Swapping side chains in a minibinder against a Tyr recombinase domain-containing protein

The target is a Tyr recombinase domain-containing protein from Gammaproteobacteria.

Target sequence: MHLFEVIKESKVAEDLTAIFKTCLATGARINEVVEIKGSQLLKHKLTFTNTIGKRNRTVPISNKLDKELHKPTNDKLFSCGYGVAHKWLTKSLPDLPKGQATHVLRHTFASHFMMNGGNILVLQNILGHQKIEQTMIYAHFSPNYLSDAITFNPVTQYSL

Starting minibinder: QSMKDLAIQYIYEMRLFREFAKLQGVDVQSPEFLKFFRRFYLIARRQLSGKKNKKYRKLLDKKYEEYLKMN

The predicted pose of the binder on its target:
């Protein structure tokens, strides 16, 4: 059953829709998104604090998503918490292994990013990974950059 | 992460690609989407290589074909 159809049965369907869209748009974990405050949303950018390493990271979002999220408050944007979001996600995706529900939307973002030619070092920053090895699990989705060497060199590219 | 768990993850990622595309007004039957969707499936399938993972590849294949037939 479709995730965005299942959650329509919830009392907090608007919050759940915005939470899951934000996970898919930024690669942020569900627990990071459910706790977003209005102060973290500024000029089409969301700022998250990494649990490990304590670094902030800022992820740009579309104008459309910014308008959907924006509220006149510096406090929490969403009334529902992690438990409610997790419950509705697992209701739609019941066969997910224990503990993987928190990351499935993040994995979807990351693989999509790499398949569209995204830079692995940029993805590392977006996901908040301190070590590139954590991000390298998505490297297989990258286009074949070796074939780009035939095109992206000064001999080929400037030959007229 | 076990190969079973990885296969289930990829099946749900395929479904989420379709569901989010529909939510954004993207035609999931368009050539552009189907090219992207097929490429994801083939890359994911390759991660499930090896004789011992054949049943997980078959499950991925079945779900991929089911998604192609859906509106």
């Amino acid at each position: 059953m479709h995730l965005f159809e299942v959650i329509k049965e919830s009392k907090v369907a608007e919050d759940l829709t915005a939470i899951f869209k934000t996970c898919l748009a930024t690669g942020a974990r569900i627990n990071e998104v459910v706790e977003i405050k209005g102060s973290q949303l500024l000029k089409h950018k969301l700022t998250f604090t990494n649990t490990i390493g304590k670094r902030n990271r800022t992820v740009p979002i579309s104008n459309k998503l910014d308008k959907e999220l924006h509220k006149p408050t510096n406090d929490k944007l969403f009334s529902c918490g992690y438990g409610v979001a997790h419950k509705w996600l697992t209701k739609s995706l019941p066969d997910l292994p224990k503990g993987q529900a928190t990351h499935v939307l993040r994995h979807t973002f990351a693989s999509h990013f790499m398949m569209n030619g995204g830079n692995i070092l940029v993805l590392q920053n977006i996901l908040g990974h301190q070590k590139i090895e954590q991000t390298m699990i998505y490297a297989h989705f990258s286009p074949n950059y070796l074939s780009d060497a035939i095109t992206f060199n000064p001999v080929t590219q400037y030959s007229l | 992460q076990s190969m079973k768990d990885l296969a289930i993850q990829y099946i749900y990622e395929m479904r989420l690609f379709r569901e989010f595309a529909k939510l954004q007004g993207v035609d999931v039957q368009s050539p552009e989407f189907l090219k992207f969707f097929r490429r994801f499936y083939l890359i994911a399938r390759r991660q499930l290589s090896g004789k011992k993972n054949k049943k997980y590849r078959k499950l991925l294949d079945k779900k991929y074909e089911e998604y192609l037939k859906m509106n």

Nothing here was tested at the bench, so every structure and every change in binding is a model's prediction.

The first design, Q1M+Q9S, is predicted to leave binding about where it is. At the binder's N-terminus, either side chain only grazes target Q100. In helix 1, Q9 lies against target H107, while the shorter serine just brushes H107 and V104. That contact seems dispensable, and the starting sequence remains the template.

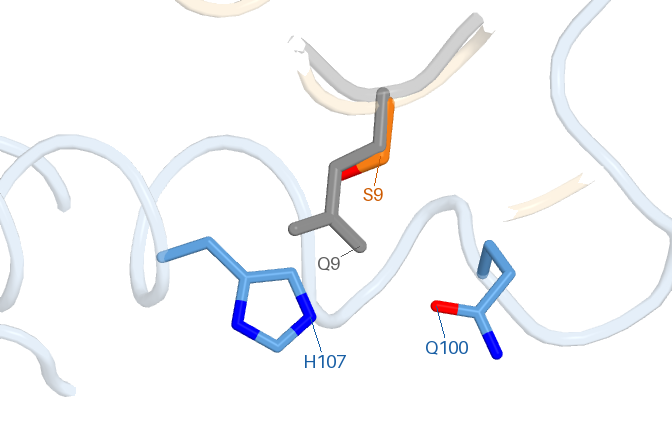
Q9S near target Q100 and H107, with the old side chain in gray, the new one in orange and target residues in blue. Only one of the repeated predictions is pictured each time, with dashes for its possible hydrogen bonds; some don't hold up in repeat predictions, and the text doesn't count them.

R39E, in helix 2, makes no real difference to predicted binding. The arginine rests on target M115 and hydrogen bonds to the backbone of M115 and F141, whereas glutamate hardly reaches M115. Since even a charge reversal is tolerated, those bonds probably contribute little. The template keeps R39.

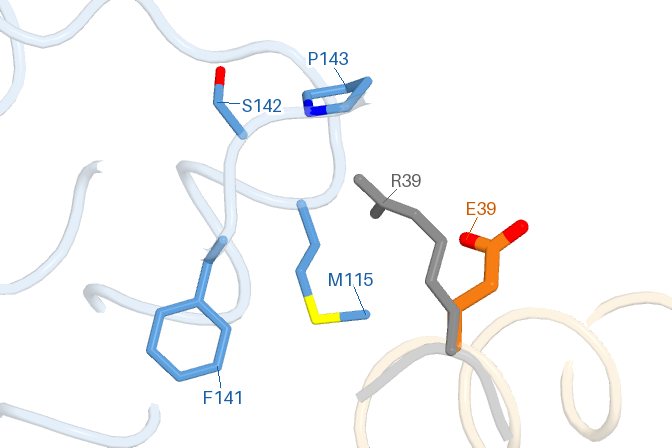
R39E beside target M115, F141 and P143.

I8M, in helix 1, is predicted to weaken binding. Isoleucine sits against D95 and L96 in a target loop, while methionine meets P97 instead, and binder R15 loses a hydrogen bond to target S92. The compact, branched side chain may fit this loop better than a long, flexible one, so I8 stays.

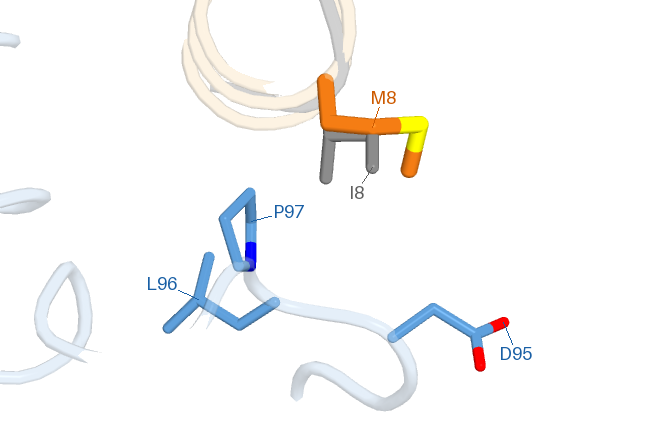
I8M at the target loop containing D95, L96 and P97.

With E19F+F36L, one swap in each helix, predicted binding weakens sharply. In the template, E19 lies against target H2 and L3, hydrogen bonding to H2 and the L3 backbone, while F36 covers target H112 and M115. Phenylalanine cannot make those bonds, and leucine offers less surface than a ring. The model cannot place this binder reliably, however, so there are no new contacts to read and neither swap can be singled out. Both are dropped.

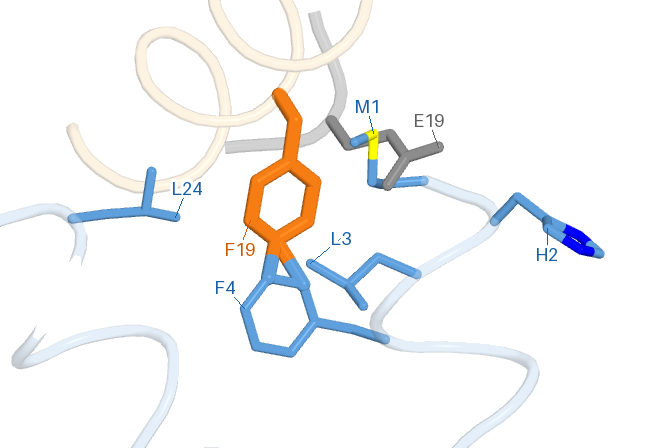
E19F near target H2, L3 and F4.

F17L+Q24E, both in helix 1, is predicted to strengthen binding. Leucine keeps the phenylalanine's contacts with target T108 and H112. Binder Q24 only skims target K21 and K64, but glutamate forms salt bridges with both, and binder Y12 gains a hydrogen bond to target D95. An acid between lysines is an appealing explanation, though the two swaps are not separated. This becomes the template.

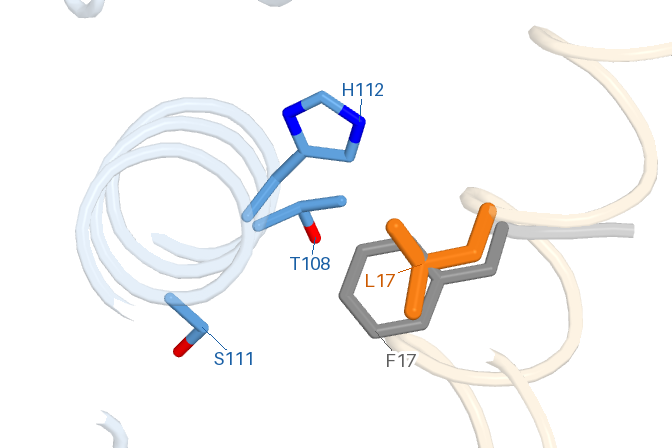
F17L against target T108, S111 and H112.

Y12R+I43A is predicted to weaken binding considerably. In helix 1, Y12 lies across target L93, D95 and L96 and hydrogen bonds to the side chain and backbone of D95. Arginine still reaches the leucines, makes a salt bridge with D95 and bonds to the P94 backbone, but neighboring binder I8 loses its hold on the loop. In helix 2, alanine still meets target F141, with less hydrophobic surface than isoleucine. Either swap could be responsible, and the pair is discarded.

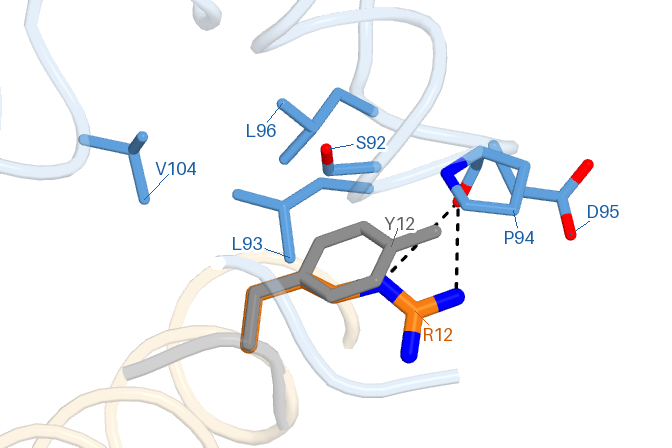
Y12R among target L93, P94, D95 and L96.

For E13A+I43S, the model predicts much weaker binding. E13, in helix 1, contacts target H107 and T108 and hydrogen bonds to S111, while alanine retains only T108. Serine at binder position 43 stays next to target F141 but is small and polar. This design and the previous one both shrink I43, which casts suspicion on that change without isolating it. The template is unchanged.

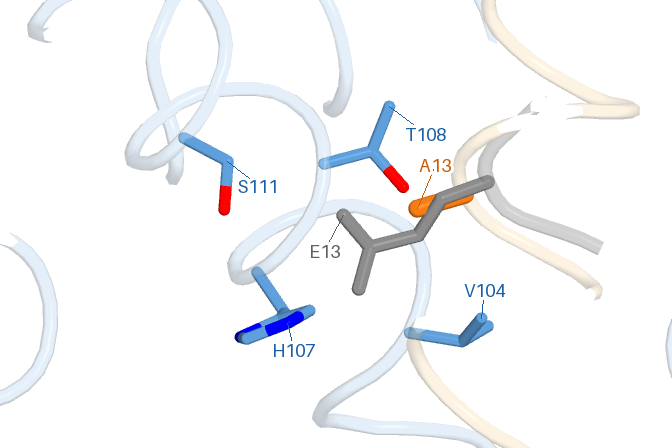
E13A facing target H107, T108 and S111.

R46K, in helix 2, is predicted to weaken binding. Arginine makes only glancing contact with target H140, and lysine has no consistent partner. Binder E13 also loses its hydrogen bond to target S111. These small differences do not really explain the result, and R46 is retained.

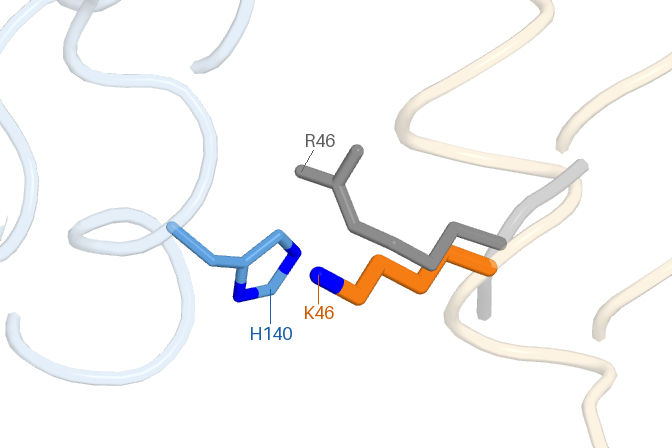
R46K near target H140.

E24Q+F36K brings a large predicted weakening of binding. Restoring glutamine at binder position 24 removes the salt bridges with target K21 and K64. Lysine at position 36 hydrogen bonds to target N116 but gives up the ring's contacts with H112 and M115. Trading hydrophobic cover for a polar bond may be costly, though the lost salt bridges could matter too. Neither swap is kept.

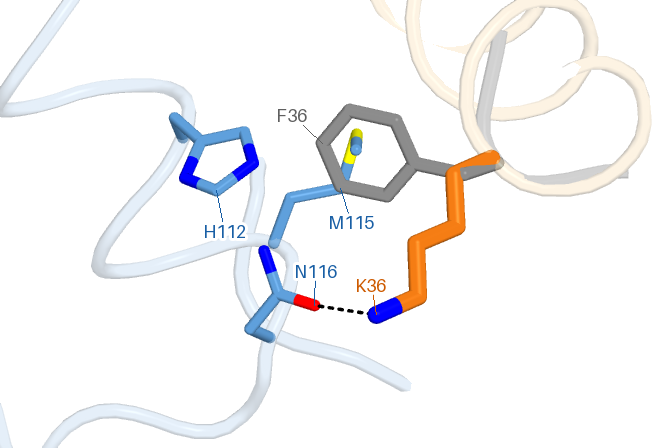
F36K beside target H112, M115 and N116.

F20Y, in helix 1, is predicted to strengthen binding. The phenylalanine rests on target L24, and tyrosine keeps that contact while extending to A25. Elsewhere, the hydrogen bond from binder E13 moves from target S111 to H107. No bond to the new hydroxyl appears, so the benefit may come from filling the site more fully. Y20 joins the template.

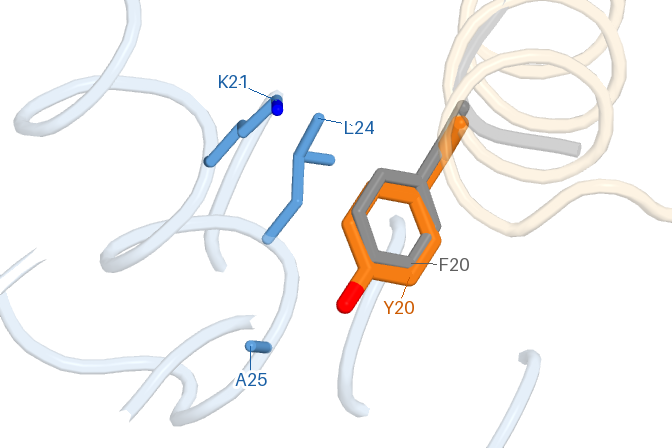
F20Y against target K21, L24 and A25.

After R39M, predicted binding is essentially unchanged. The arginine here touches target M115 and P143 and bonds to the M115 backbone, while methionine only grazes M115. As with glutamate, giving up these contacts costs nothing evident. The template stays as it is.

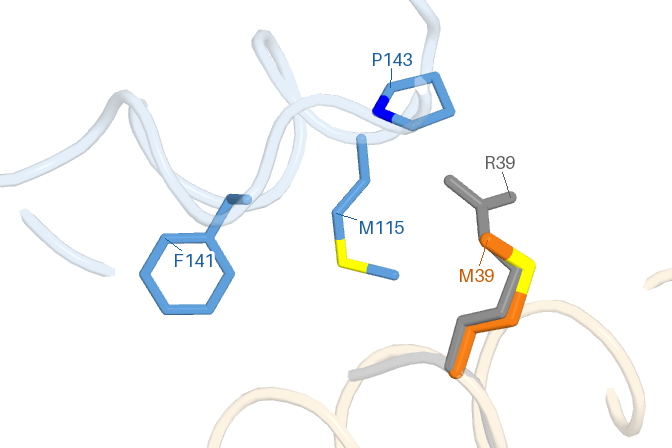
R39M near target M115, F141 and P143.

Q1M, now on its own, is predicted to neither strengthen nor weaken binding. Both side chains lie against target Q100. A chain end is usually mobile, which may be why polar and nonpolar residues serve equally well, and Q1 remains.

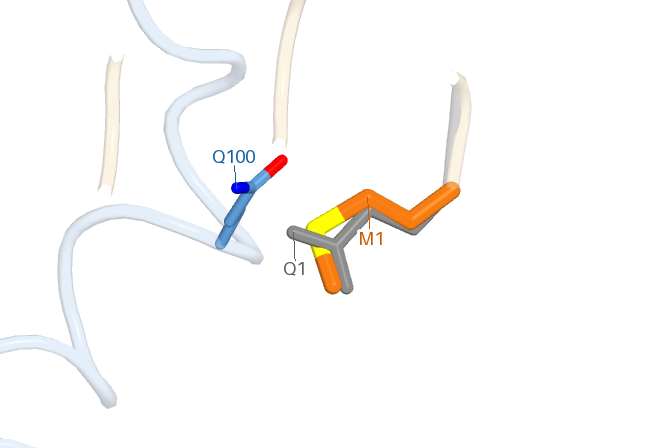
Q1M next to target Q100.

F40L, in helix 2, is predicted to weaken binding. Phenylalanine spans target M115 and F141, whereas leucine reaches only M115. Binder Y10 picks up a contact with F141, but apparently cannot replace the one between the two phenylalanines. The template keeps F40.

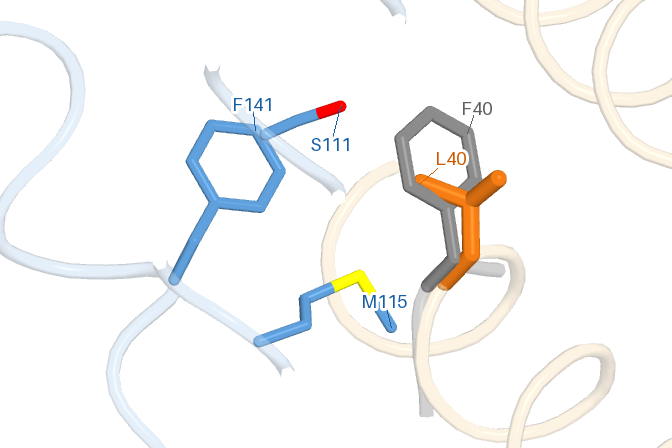
F40L facing target S111, M115 and F141.

Predicted binding also weakens with F36T+R39V, both in helix 2. Threonine only brushes target H112, M115 and N116, where F36 sits firmly against the first two. Valine keeps contact with M115 but loses the arginine's backbone bond and its reach to P143. Position 39 has tolerated other swaps, so losing the ring at 36 is the likelier cause. The pair is set aside.

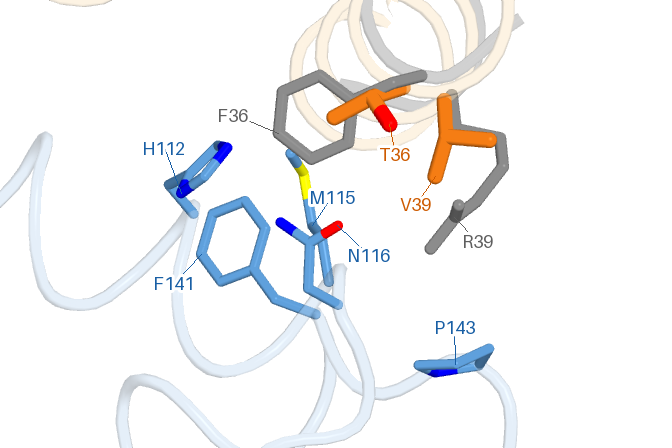
F36T+R39V beside target H112, M115, N116 and P143.

E19K is predicted to weaken binding severely. In this template the glutamate nestles against target H2, L3 and F4 and hydrogen bonds to the backbone of L3 and F4. Lysine finds no lasting contact, and binder Y12 loses its bonds to target D95. The carboxylate probably caps exposed backbone NH groups at the start of a target helix, which neither lysine nor the earlier phenylalanine can do. E19 stays.

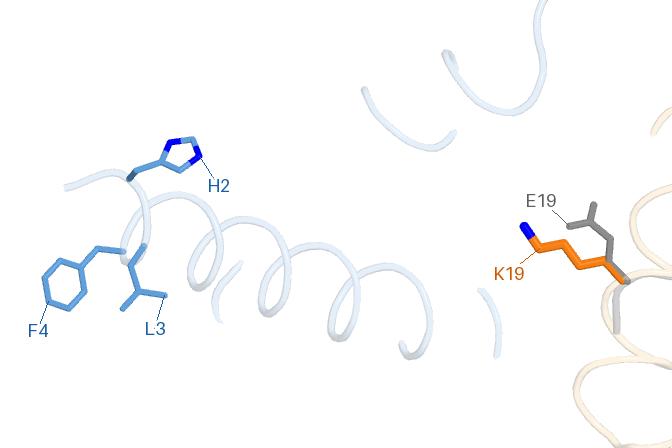
E19K at target H2, L3 and F4.

E13M is predicted to strengthen binding. Glutamate touches target H107 and T108 and hydrogen bonds to H107, while methionine simply lies against the histidine. Meanwhile binder D5 gains a hydrogen bond to target Q100, and binder L16 regains contact with target V104. A plausible reading is that a long, uncharged side chain is easier to bury here than a carboxylate. M13 enters the template.

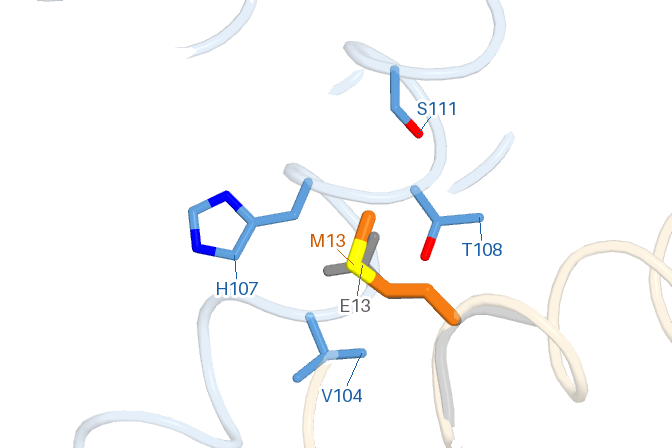
E13M beside target V104, H107, T108 and S111.

Q1A leaves predicted binding much the same. Glutamine and alanine both make only marginal contact with target Q100, in keeping with a terminus that contributes little. The swap is not taken up.

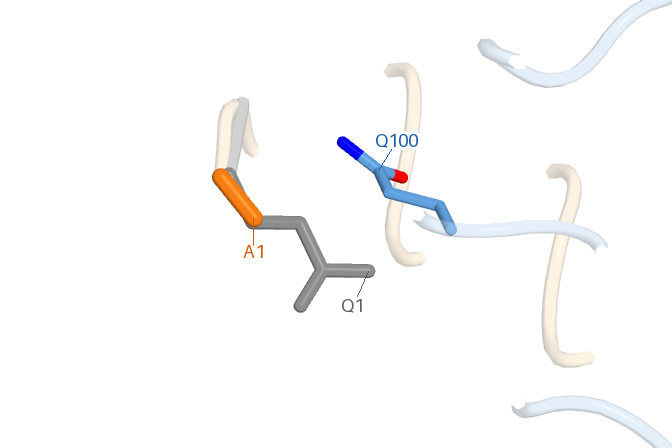
Q1A near target Q100.

L17G+L23F, both in helix 1, is predicted to have little net effect on binding. Glycine all but loses the leucine's contacts with target T108 and H112, though binder M13 now reaches T108. Binder L23 touches target F4 and K21 and hydrogen bonds through its backbone to K64, while phenylalanine keeps only K21. Either both positions are forgiving or the effects offset each other. The template keeps both leucines.

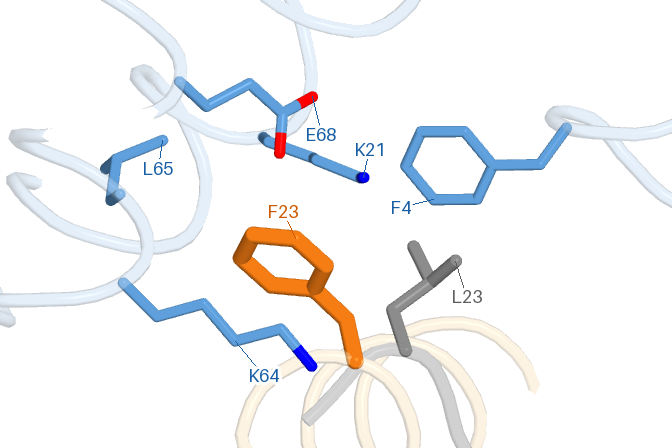
L23F near target F4, K21 and K64.

The best design is the last template, which carries E13M+F17L+F20Y+Q24E and is predicted to bind far more strongly than the starting sequence, with a confidently modelled interface.

Final minibinder: QSMKDLAIQYIYMMRLLREYAKLEGVDVQSPEFLKFFRRFYLIARRQLSGKKNKKYRKLLDKKYEEYLKMN

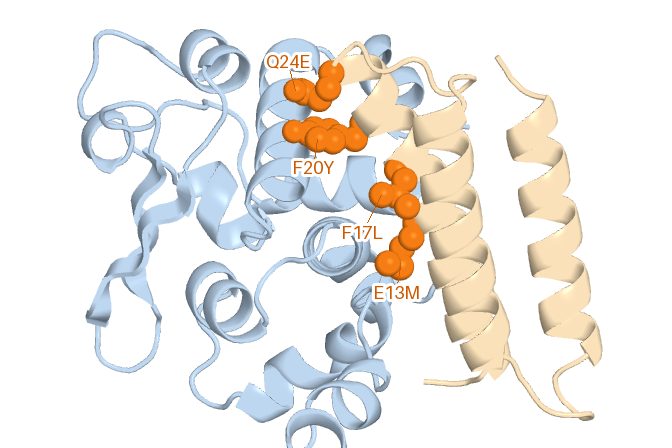
The whole final complex, with the target in pale blue, the binder in pale orange and the side chains that differ from the start as orange spheres.

The predictions favor a binder whose first helix combines hydrophobic packing with a well-placed acid. That acid is E19, which bonds to the backbone of target L3 and F4. Binder position 8 prefers isoleucine to methionine against the target's D95 and L96, position 13 prefers methionine to glutamate against H107, and position 20 prefers tyrosine to phenylalanine against L24 and A25. Binder Y12 on the D95 loop is worth keeping, though it was changed only in a pair, and L16 sits centrally against target L3, V104 and L105 but is untested. Glutamate at binder position 24 may help near target K21 and K64, although it arrived with F17L and its salt bridges do not persist in the final model.

In helix 2, the predictions favor large hydrophobic side chains over target H112, M115 and F141. The case is clearest for binder F40, while that for F36 and I43 rests on paired swaps. Arginine is preferred to lysine at binder position 46 for unclear reasons, and positions 1 and 39 accept varied chemistry. The changes to avoid are a positive charge at 19, a smaller side chain at 40 and, probably, small or polar residues at 36 and 43.